User: The target is a bacterial protein containing a DUF3455 domain: MTRKMLGTAAAAWAALLLAGCASSPVTTTIVVPDSLKVADTQTLSLEVKATGVQIYQCAVAKADATQFEWRFVAPEADLFDNAGEKIGKHYAGPTWESTDGSKVVGALQAHSDAPEAGAIPWLLLNAKSTDGIGVFGLTKSIQRLQTSGGNAPADGCDQAQLGKEVRVPYKAIYRFYSAKP

The starting binder is a nanobody, numbered sequentially rather than by an antibody scheme: QVQLQESGGGLVQPGGSLRLSCAASGFTISDYLMGWFRQAPGKEREFVAASYSSGGYTNYADSVKGRFTISTDNAKNTVYLQMNSLNSGDTAVYYCAADENPLNYPFKGNYGAYWGQGTQVTVSS

In silico complex, binder last:
């Protein structure tokens, strides 16, 4: 009886470790600006590739009612591991949610202009909140790196387009960090 | 209703200091990207400083780094700009700005934020 319960607990721990360890990052080589570097008290827990859109809506400008602007609404993206498997999604908050049910909400800490022209900035965020047990449950910091696309259109928002949404393609690498043991 | 009210402007001698205030109502400043801009006569409005207190974010224009400090008092729902070592190039109308989405950094377009009415800062020569 005791050996069977210990064997079951050990198997459960081994399965959790394998799932967690299997998601340990294969890192892409990226030169990270100093302003976006994470403190030495943290370690990289997950790197994902994101593919999706930045969503904008044509609206009357807040500062000038005679002008129109593409106002940012939210991201909508799929998150993929190094094997190309979808492991989560990214949406308003900003929120990253795993297929394991864990979530993290970020808060902007720093930015850097993207090297690629027309790309949304690179970011450092701290975890505003986390929910659930899983890959995002212990996240302390988030980086958005190696961005392409995603900026609002330069034109096309006028009275005739008021209320229209546009979905601008973007890609990024997200890195997630947790406290060192 | 979002409202921003600047105060603290005035006449100051070169090398002097001023502290600007921006009292906000209709929203919680810790949830917004808060900023200061300025506009001299005949010139375009230019970025001065930004803060997002929930994330610990601050940023400054190169021309004011080391002289100006943005800060917040969340209990008073007020953003400050401490301006030290003022010179004639700092003469402008100073505007407070708020953007409900901090991921819109760096205040994409003048049209994406709420703005106050401005406060005049004049550095006498």
């Amino acid at each position: 009886m005791t050996r069977k319960m210990l064997g079951t607990a050990a198997a459960a721990w081994a399965a959790l470790l394998l799932a967690g360890c299997a998601s340990s990052p294969v890192t892409t080589t990226i030169v990270v600006p100093d302003s976006l570097k994470v403190a030495d008290t943290q370690t990289l827990s997950l790197e994902v590739k994101a593919t999706g859109v930045q969503i904008y809506q044509c609206a009357v400008a807040k500062a000038d009612a005679t002008q129109f602007e593409w106002r940012f609404v939210a991201p909508e993206a799929d998150l993929f591991d190094n094997a190309g498997e979808k492991i989560g999604k990214h949406y308003a908050g900003p929120t990253w949610e795993s297929t394991d049910g864990s979530k993290v909400v970020g808060a902007l800490q720093a930015h850097s202009d993207a090297p690629e022209a027309g790309a949304i900035p690179w970011l450092l965020l701290n975890a505003k909140s986390t929910d659930g047990i899983g890959v995002f449950g212990l996240t302390k910091s988030i980086q958005r790196l190696q961005t392409s696309g995603g900026n609002a259109p330069a034109d096309g928002c006028d009275q005739a387009q008021l209320g229209k949404e546009v979905r601008v393609p973007y890609k990024a690498i997200y890195r997630f960090y947790s406290a060192k043991p | 209703q979002v409202q921003l009210q600047e105060s603290g402007g005035g006449l100051v001698q070169p090398g002097g200091s001023l502290r600007l205030s921006c009292a906000a109502s209709g929203f919680t400043i810790s949830d917004y990207l808060m900023g200061w801009f300025r506009q001299a006569p005949g010139k375009e409005r230019e970025f001065v400083a930004a803060s997002y207190s929930s994330g610990g974010y601050t940023n400054y224009a190169d021309s004011v780094k080391g002289r100006f400090t943005i800060s917040t008092d969340n209990a008073k729902n007020t953003v400050y700009l401490q301006m030290n070592s003022l010179n004639s190039g700092d003469t402008a109308v100073y505007y407070c700005a708020a953007d409900e989405n901090p991921l819109n950094y760096p205040f994409k377009g003048n049209y994406g934020a709420y703005w106050g009415q401005g406060t005049q800062v004049t550095v006498s020569s």

Where does it sit?

Advisor: Its CDR2 lies along the target's A107–H111 strand, while CDR3 reaches target K62, E69, F72 and P94. Every structure and binding verdict here comes from prediction, with nothing measured.

User: Take the start as the baseline. How does Y52H/E100D/L103F/F107E fare?

Advisor: Binder Y52 rests on target A107 and L108, E100 pairs with K62, L103 meets P94, and F107 has no steady partner. Predicted affinity is far lower. No reliable pose emerges, so the cause is unclear.

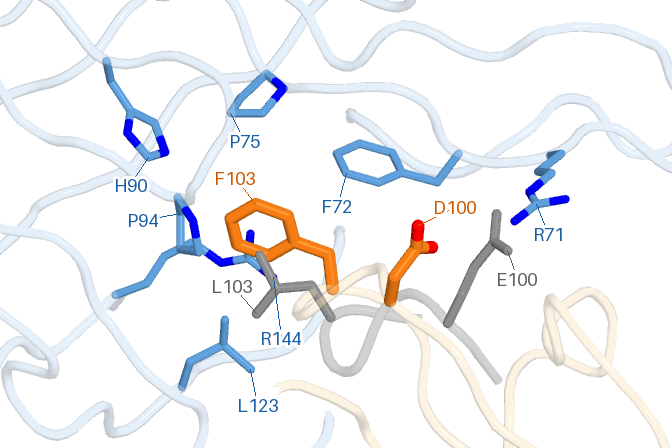
L103F and E100D near target R71, F72 and P94, with old side chains gray, new ones orange and target residues blue. The close-ups each come from a single predicted structure, whose polar contacts are dashed; a bond that most other predictions lack is treated as absent in the text.

User: And Y52A/N104G/Y105V/G112L?

Advisor: Besides Y52's packing, binder N104 grazes target F72, Y105 hydrogen-bonds to H111, and G112's backbone bonds to E69. The mutant badly underperforms in silico. Its placement is uncertain, though losing two aromatic rings may contribute.

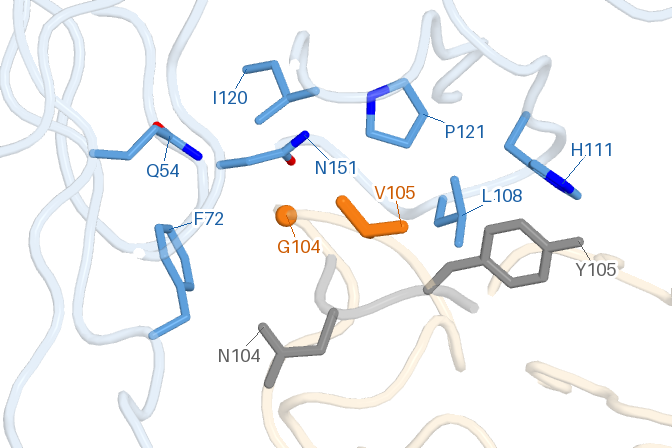
Y105V and N104G laid onto the baseline pose, near target F72, L108 and H111.

User: What about Y52S/P102G/Y105R/A113G?

Advisor: The same tyrosines change, along with binder P102, which brushes target L108, and A113, which brushes K62 and A63. This is predicted to diminish binding sharply, with no dependable pose. Two new glycines could loosen CDR3.

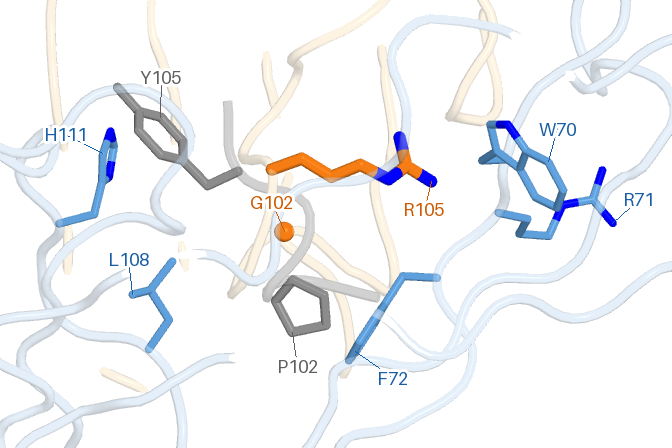
Y105R and P102G near target F72, L108 and H111.

User: L103D/N104F?

Advisor: Binder L103 sits against target P94, and N104 skims F72. Predicted affinity is much lower and the docking unresolved. Placing a charge against a nonpolar surface is one plausible cost.

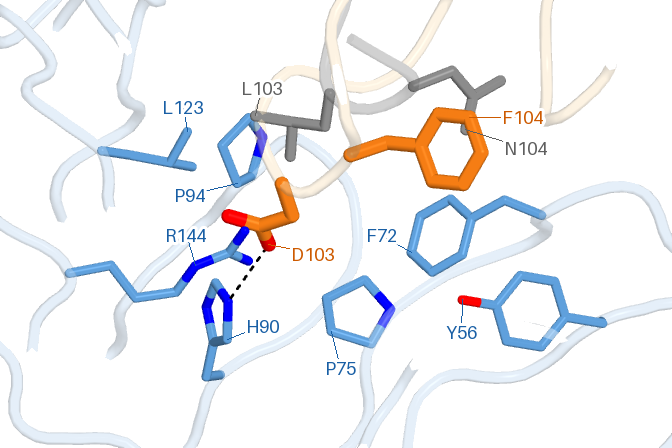
N104F and L103D near target F72, P94 and L123.

User: How about Y52H/E100D/Y105R/F107E?

Advisor: The old residues supply contacts with target A107, L108, K62 and H111, though F107 adds none. The mutant underperforms heavily in silico, and without a trustworthy pose no edit can be singled out.

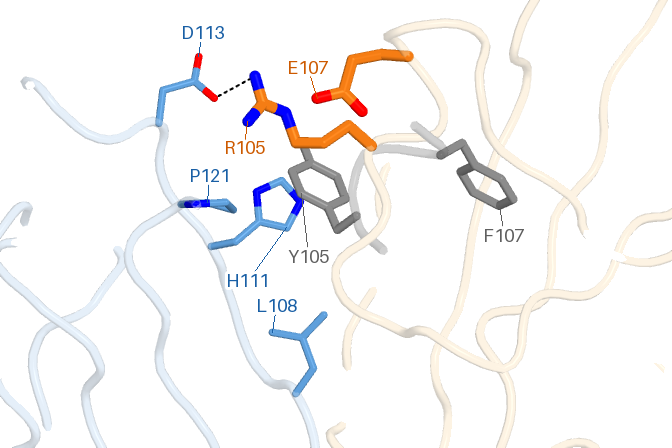
Y105R and F107E near target L108, H111 and D113.

User: What does L103N/G112S do?

Advisor: Binder L103 contacts target P94, and G112's backbone bonds to E69. The pair is predicted to diminish binding greatly. Both target partners stay engaged and binder K108 gains a salt bridge to target D113, but binder Y111 leaves E69. Asparagine may be too polar here, though the contacts hardly explain so large a drop.

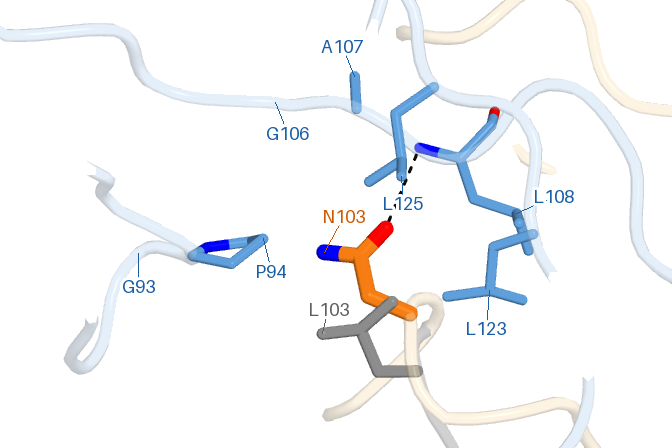
L103N near target P94, L108 and L123.

User: And Y52W/S54R/Y105H/Y114W?

Advisor: Binder Y52 covers target A107 and L108, S54 grazes A107 and N126, Y105 holds H111, and Y114 leans on K62. Predicted affinity is far lower. Binder W52 keeps L108, W114 keeps K62, and H105 switches to target N151. Binder R54 lands beside target K128, so repulsion may outweigh the hydrogen bonds gained elsewhere.

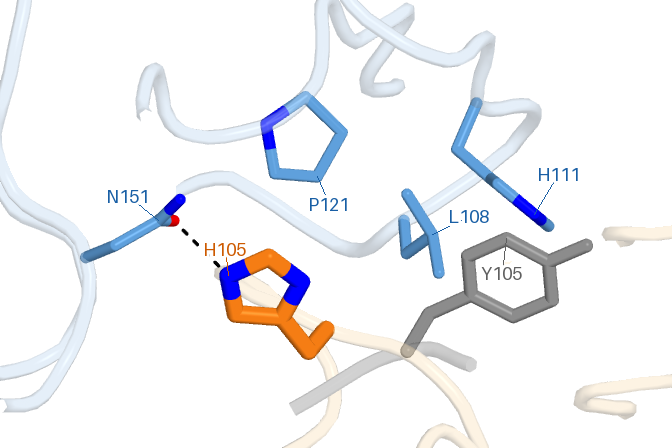
Y105H near target L108, H111 and N151.

User: What happens with Y52V/Y111T/G112A/A113P?

Advisor: Beyond Y52's strand contact, binder Y111 lies on target A61, Q67 and E69, G112 bonds to E69, and A113 skims K62 and A63. The mutant outperforms in silico and becomes the baseline.

Binder V52 just reaches target L108, T111 meets E69, A112 grazes R71, and P113 rests on R71. Binder D31 gains a salt bridge to target K128 and N101 bonds to F72's backbone, while E100 loses K62. Proline may stiffen CDR3 usefully, but the credit cannot be divided.

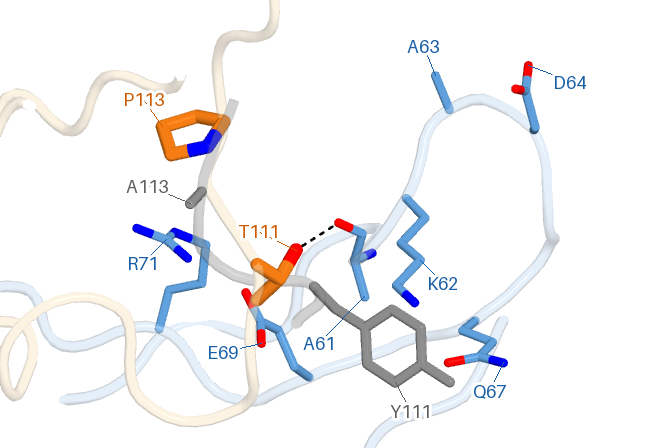
Y111T and A113P near target A61, E69 and R71.

User: From there, S54I/G55E?

Advisor: Binder S54 brushes target A107, and G55's backbone bonds to N126. Predicted affinity is much lower, with no credible pose. Glycine may allow a backbone shape that glutamate disfavors.

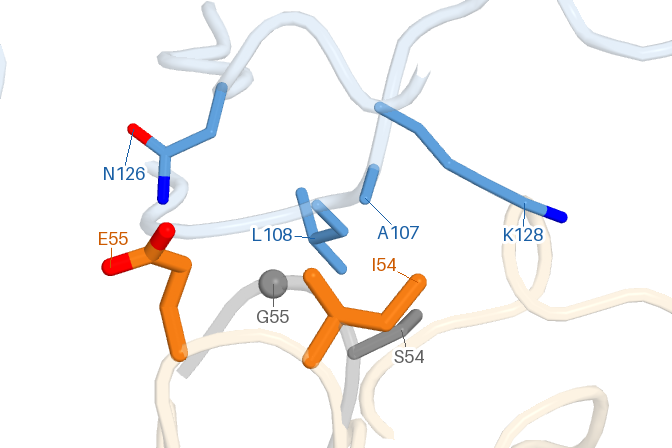
G55E and S54I laid onto the baseline pose, near target A107, N126 and K128.

User: V52M/D99N?

Advisor: Binder V52 lightly contacts target L108, and D99 forms a salt bridge with R71. This mutant underperforms in silico. Methionine still only grazes L108, and N99 has no steady partner. The lost charge pair is a likely cost, although binder Y105 also leaves target P121 and L103 gains contacts.

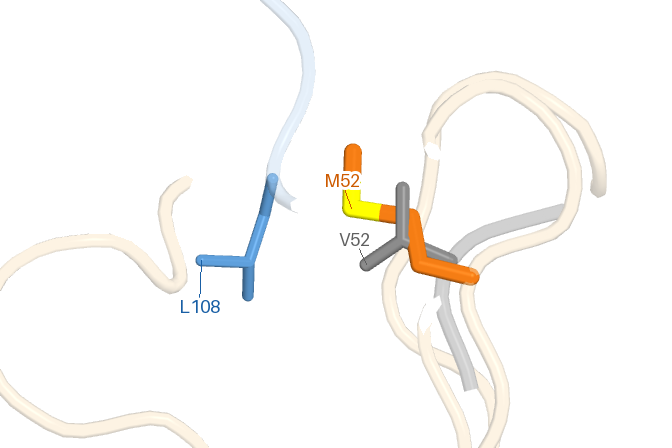
V52M beside target L108.

User: How does V52I/S54Y/G55S/N101W compare?

Advisor: Binder V52 and S54 skim target L108 and A107, G55 bonds to N126, and N101 bonds to the backbone of F72 and V73. The set is predicted to diminish binding severely.

Yet binder I52 packs against target L108, Y54 against A107 and K128, and W101 against F72, A92 and G93, while S55 bonds to L108's backbone. The added packing may not repay the original hydrogen bonds.

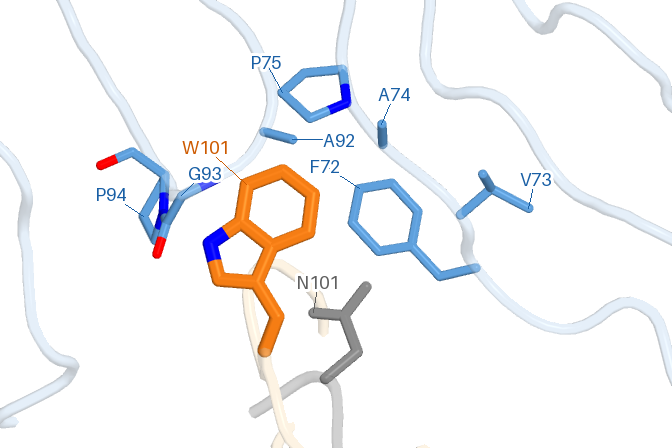
N101W near target F72, V73 and A92.

User: And S54H/G56V/Y57F/L103D?

Advisor: Binder S54 and G56 brush the target strand, Y57 spans L108–H111 and bonds to H111, and L103 meets F72, P94 and L108. Predicted affinity is far lower and the pose undetermined. Losing tyrosine's hydroxyl or charging a nonpolar contact could each hurt.

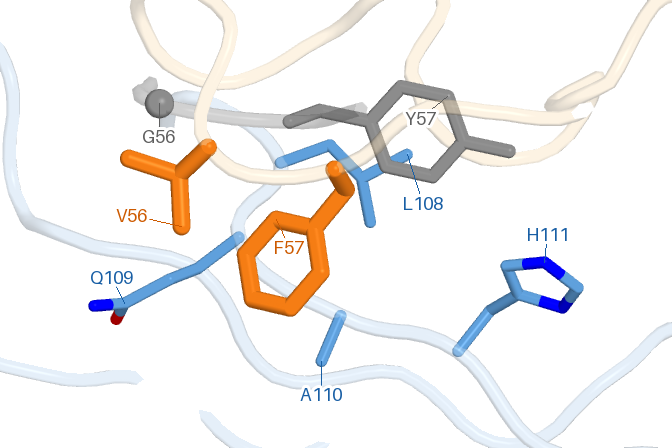
Y57F and G56V along target L108–H111.

User: What of S54E/G55A/Y57F/N101M?

Advisor: Binder S54 grazes target A107, while G55, Y57 and N101 hydrogen-bond to N126, H111 and the F72–V73 backbone respectively. The mutant underperforms by a wide margin in silico. No convincing pose appears, perhaps because several polar anchors change together.

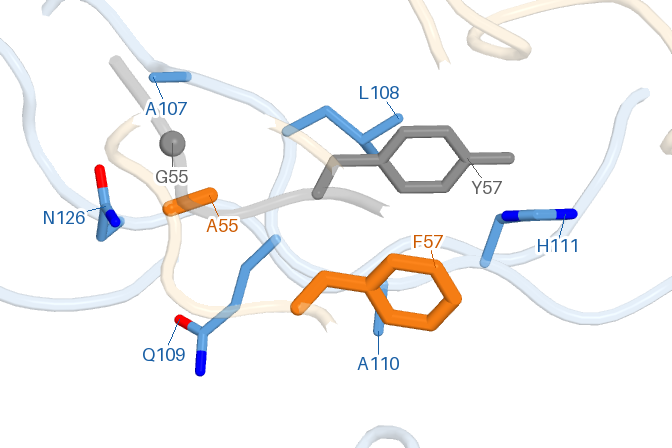
Y57F and G55A near target L108, H111 and N126.

User: N101D/A112D?

Advisor: Binder N101 bonds to the backbone of target F72 and V73, and A112 only brushes R71. The pair is predicted to boost binding and is carried forward as the baseline.

The pose shifts, with binder D101 against target F72. Binder D112 contacts target A61, K62 and E69, hydrogen-bonds with K62 and forms a salt bridge with R71. Binder E100 now pairs with both K62 and R71, and L103 reaches L123, though Y57 leaves A110 and N104 leaves F72. Added negative charge probably suits this basic patch, but neither edit is tested alone.

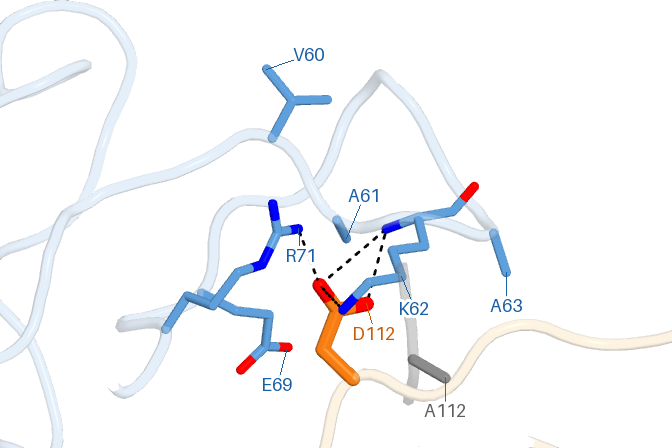
A112D near target K62, E69 and R71.

User: What about Y57G/D101G/P102G/D112T?

Advisor: Binder Y57 grips target L108, Q109 and H111, D101 meets F72, P102 skims L108, and D112 engages K62 and R71. Predicted affinity is much lower. In a shifted pose, binder G57 just grazes target Q109, G101 and G102 lack steady partners, and T112 contacts A63 and E69. Losing the ring and the R71 salt bridge probably outweighs new bonds from binder T58 and N59.

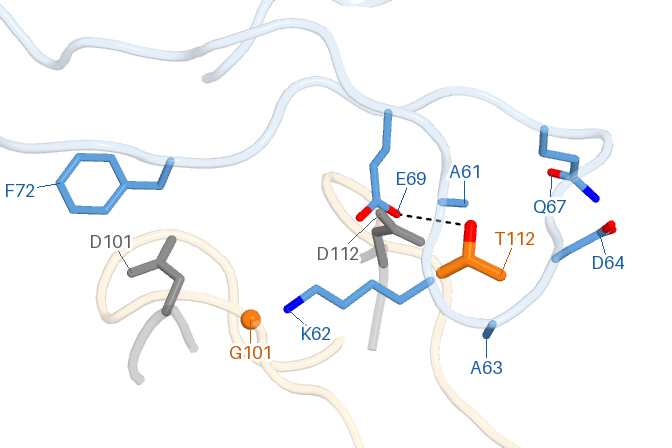
D112T and D101G near target K62, E69 and F72.

User: And G55Y/G56A/L103N/Y105R?

Advisor: Binder G55 bonds to target N126, and G56 brushes L108 and Q109. Binder L103 nestles among target P94, L108, L123 and L125, while Y105 lies on D113, I120 and P121. This is predicted to diminish binding steeply, leaving no reliable pose. Polar replacements may suit these largely nonpolar surfaces poorly.

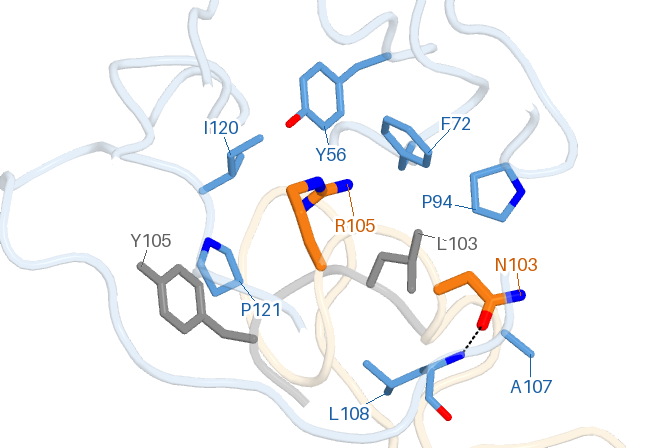
L103N and Y105R near target P94, L108 and I120.

User: Which design comes out best overall?

Advisor: The one carrying Y52V/N101D/Y111T/G112D/A113P relative to the start, with far higher predicted affinity and a confidently modelled interface: QVQLQESGGGLVQPGGSLRLSCAASGFTISDYLMGWFRQAPGKEREFVAASVSSGGYTNYADSVKGRFTISTDNAKNTVYLQMNSLNSGDTAVYYCAADEDPLNYPFKGNTDPYWGQGTQVTVSS

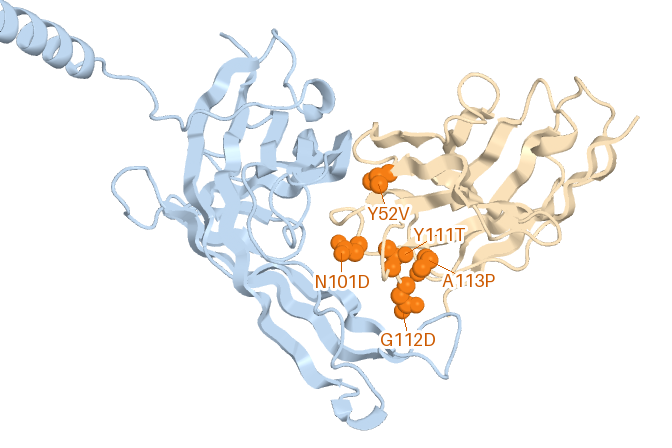
The whole final complex, with the target pale blue, the binder pale orange and side chains that differ from the start as orange spheres.

User: So what does this target want from a binder?

Advisor: The predictions favor acidic side chains facing its basic residues: binder E100 and D112 at target K62 and R71, and D31 at K128. Keeping binder D99 also looks prudent, and binder K108 complements target D113.

They favor leucine at binder 103, in the nonpolar patch of target P94, L108, L123 and L125. Binder Y57 packs along the target strand and bonds to H111, while Y105 covers target I120 and P121 and bonds to the backbone of A114 and A119. Binder G55 supplies a backbone bond to target N126, and a compact valine at 52 is enough to meet L108.

They disfavor mutants that put positive charge near target K128, enlarge binder 54–56, add glycines to CDR3, or replace binder Y57, L103 or Y105. Since every mutant combines edits, these preferences are inferences rather than isolated effects.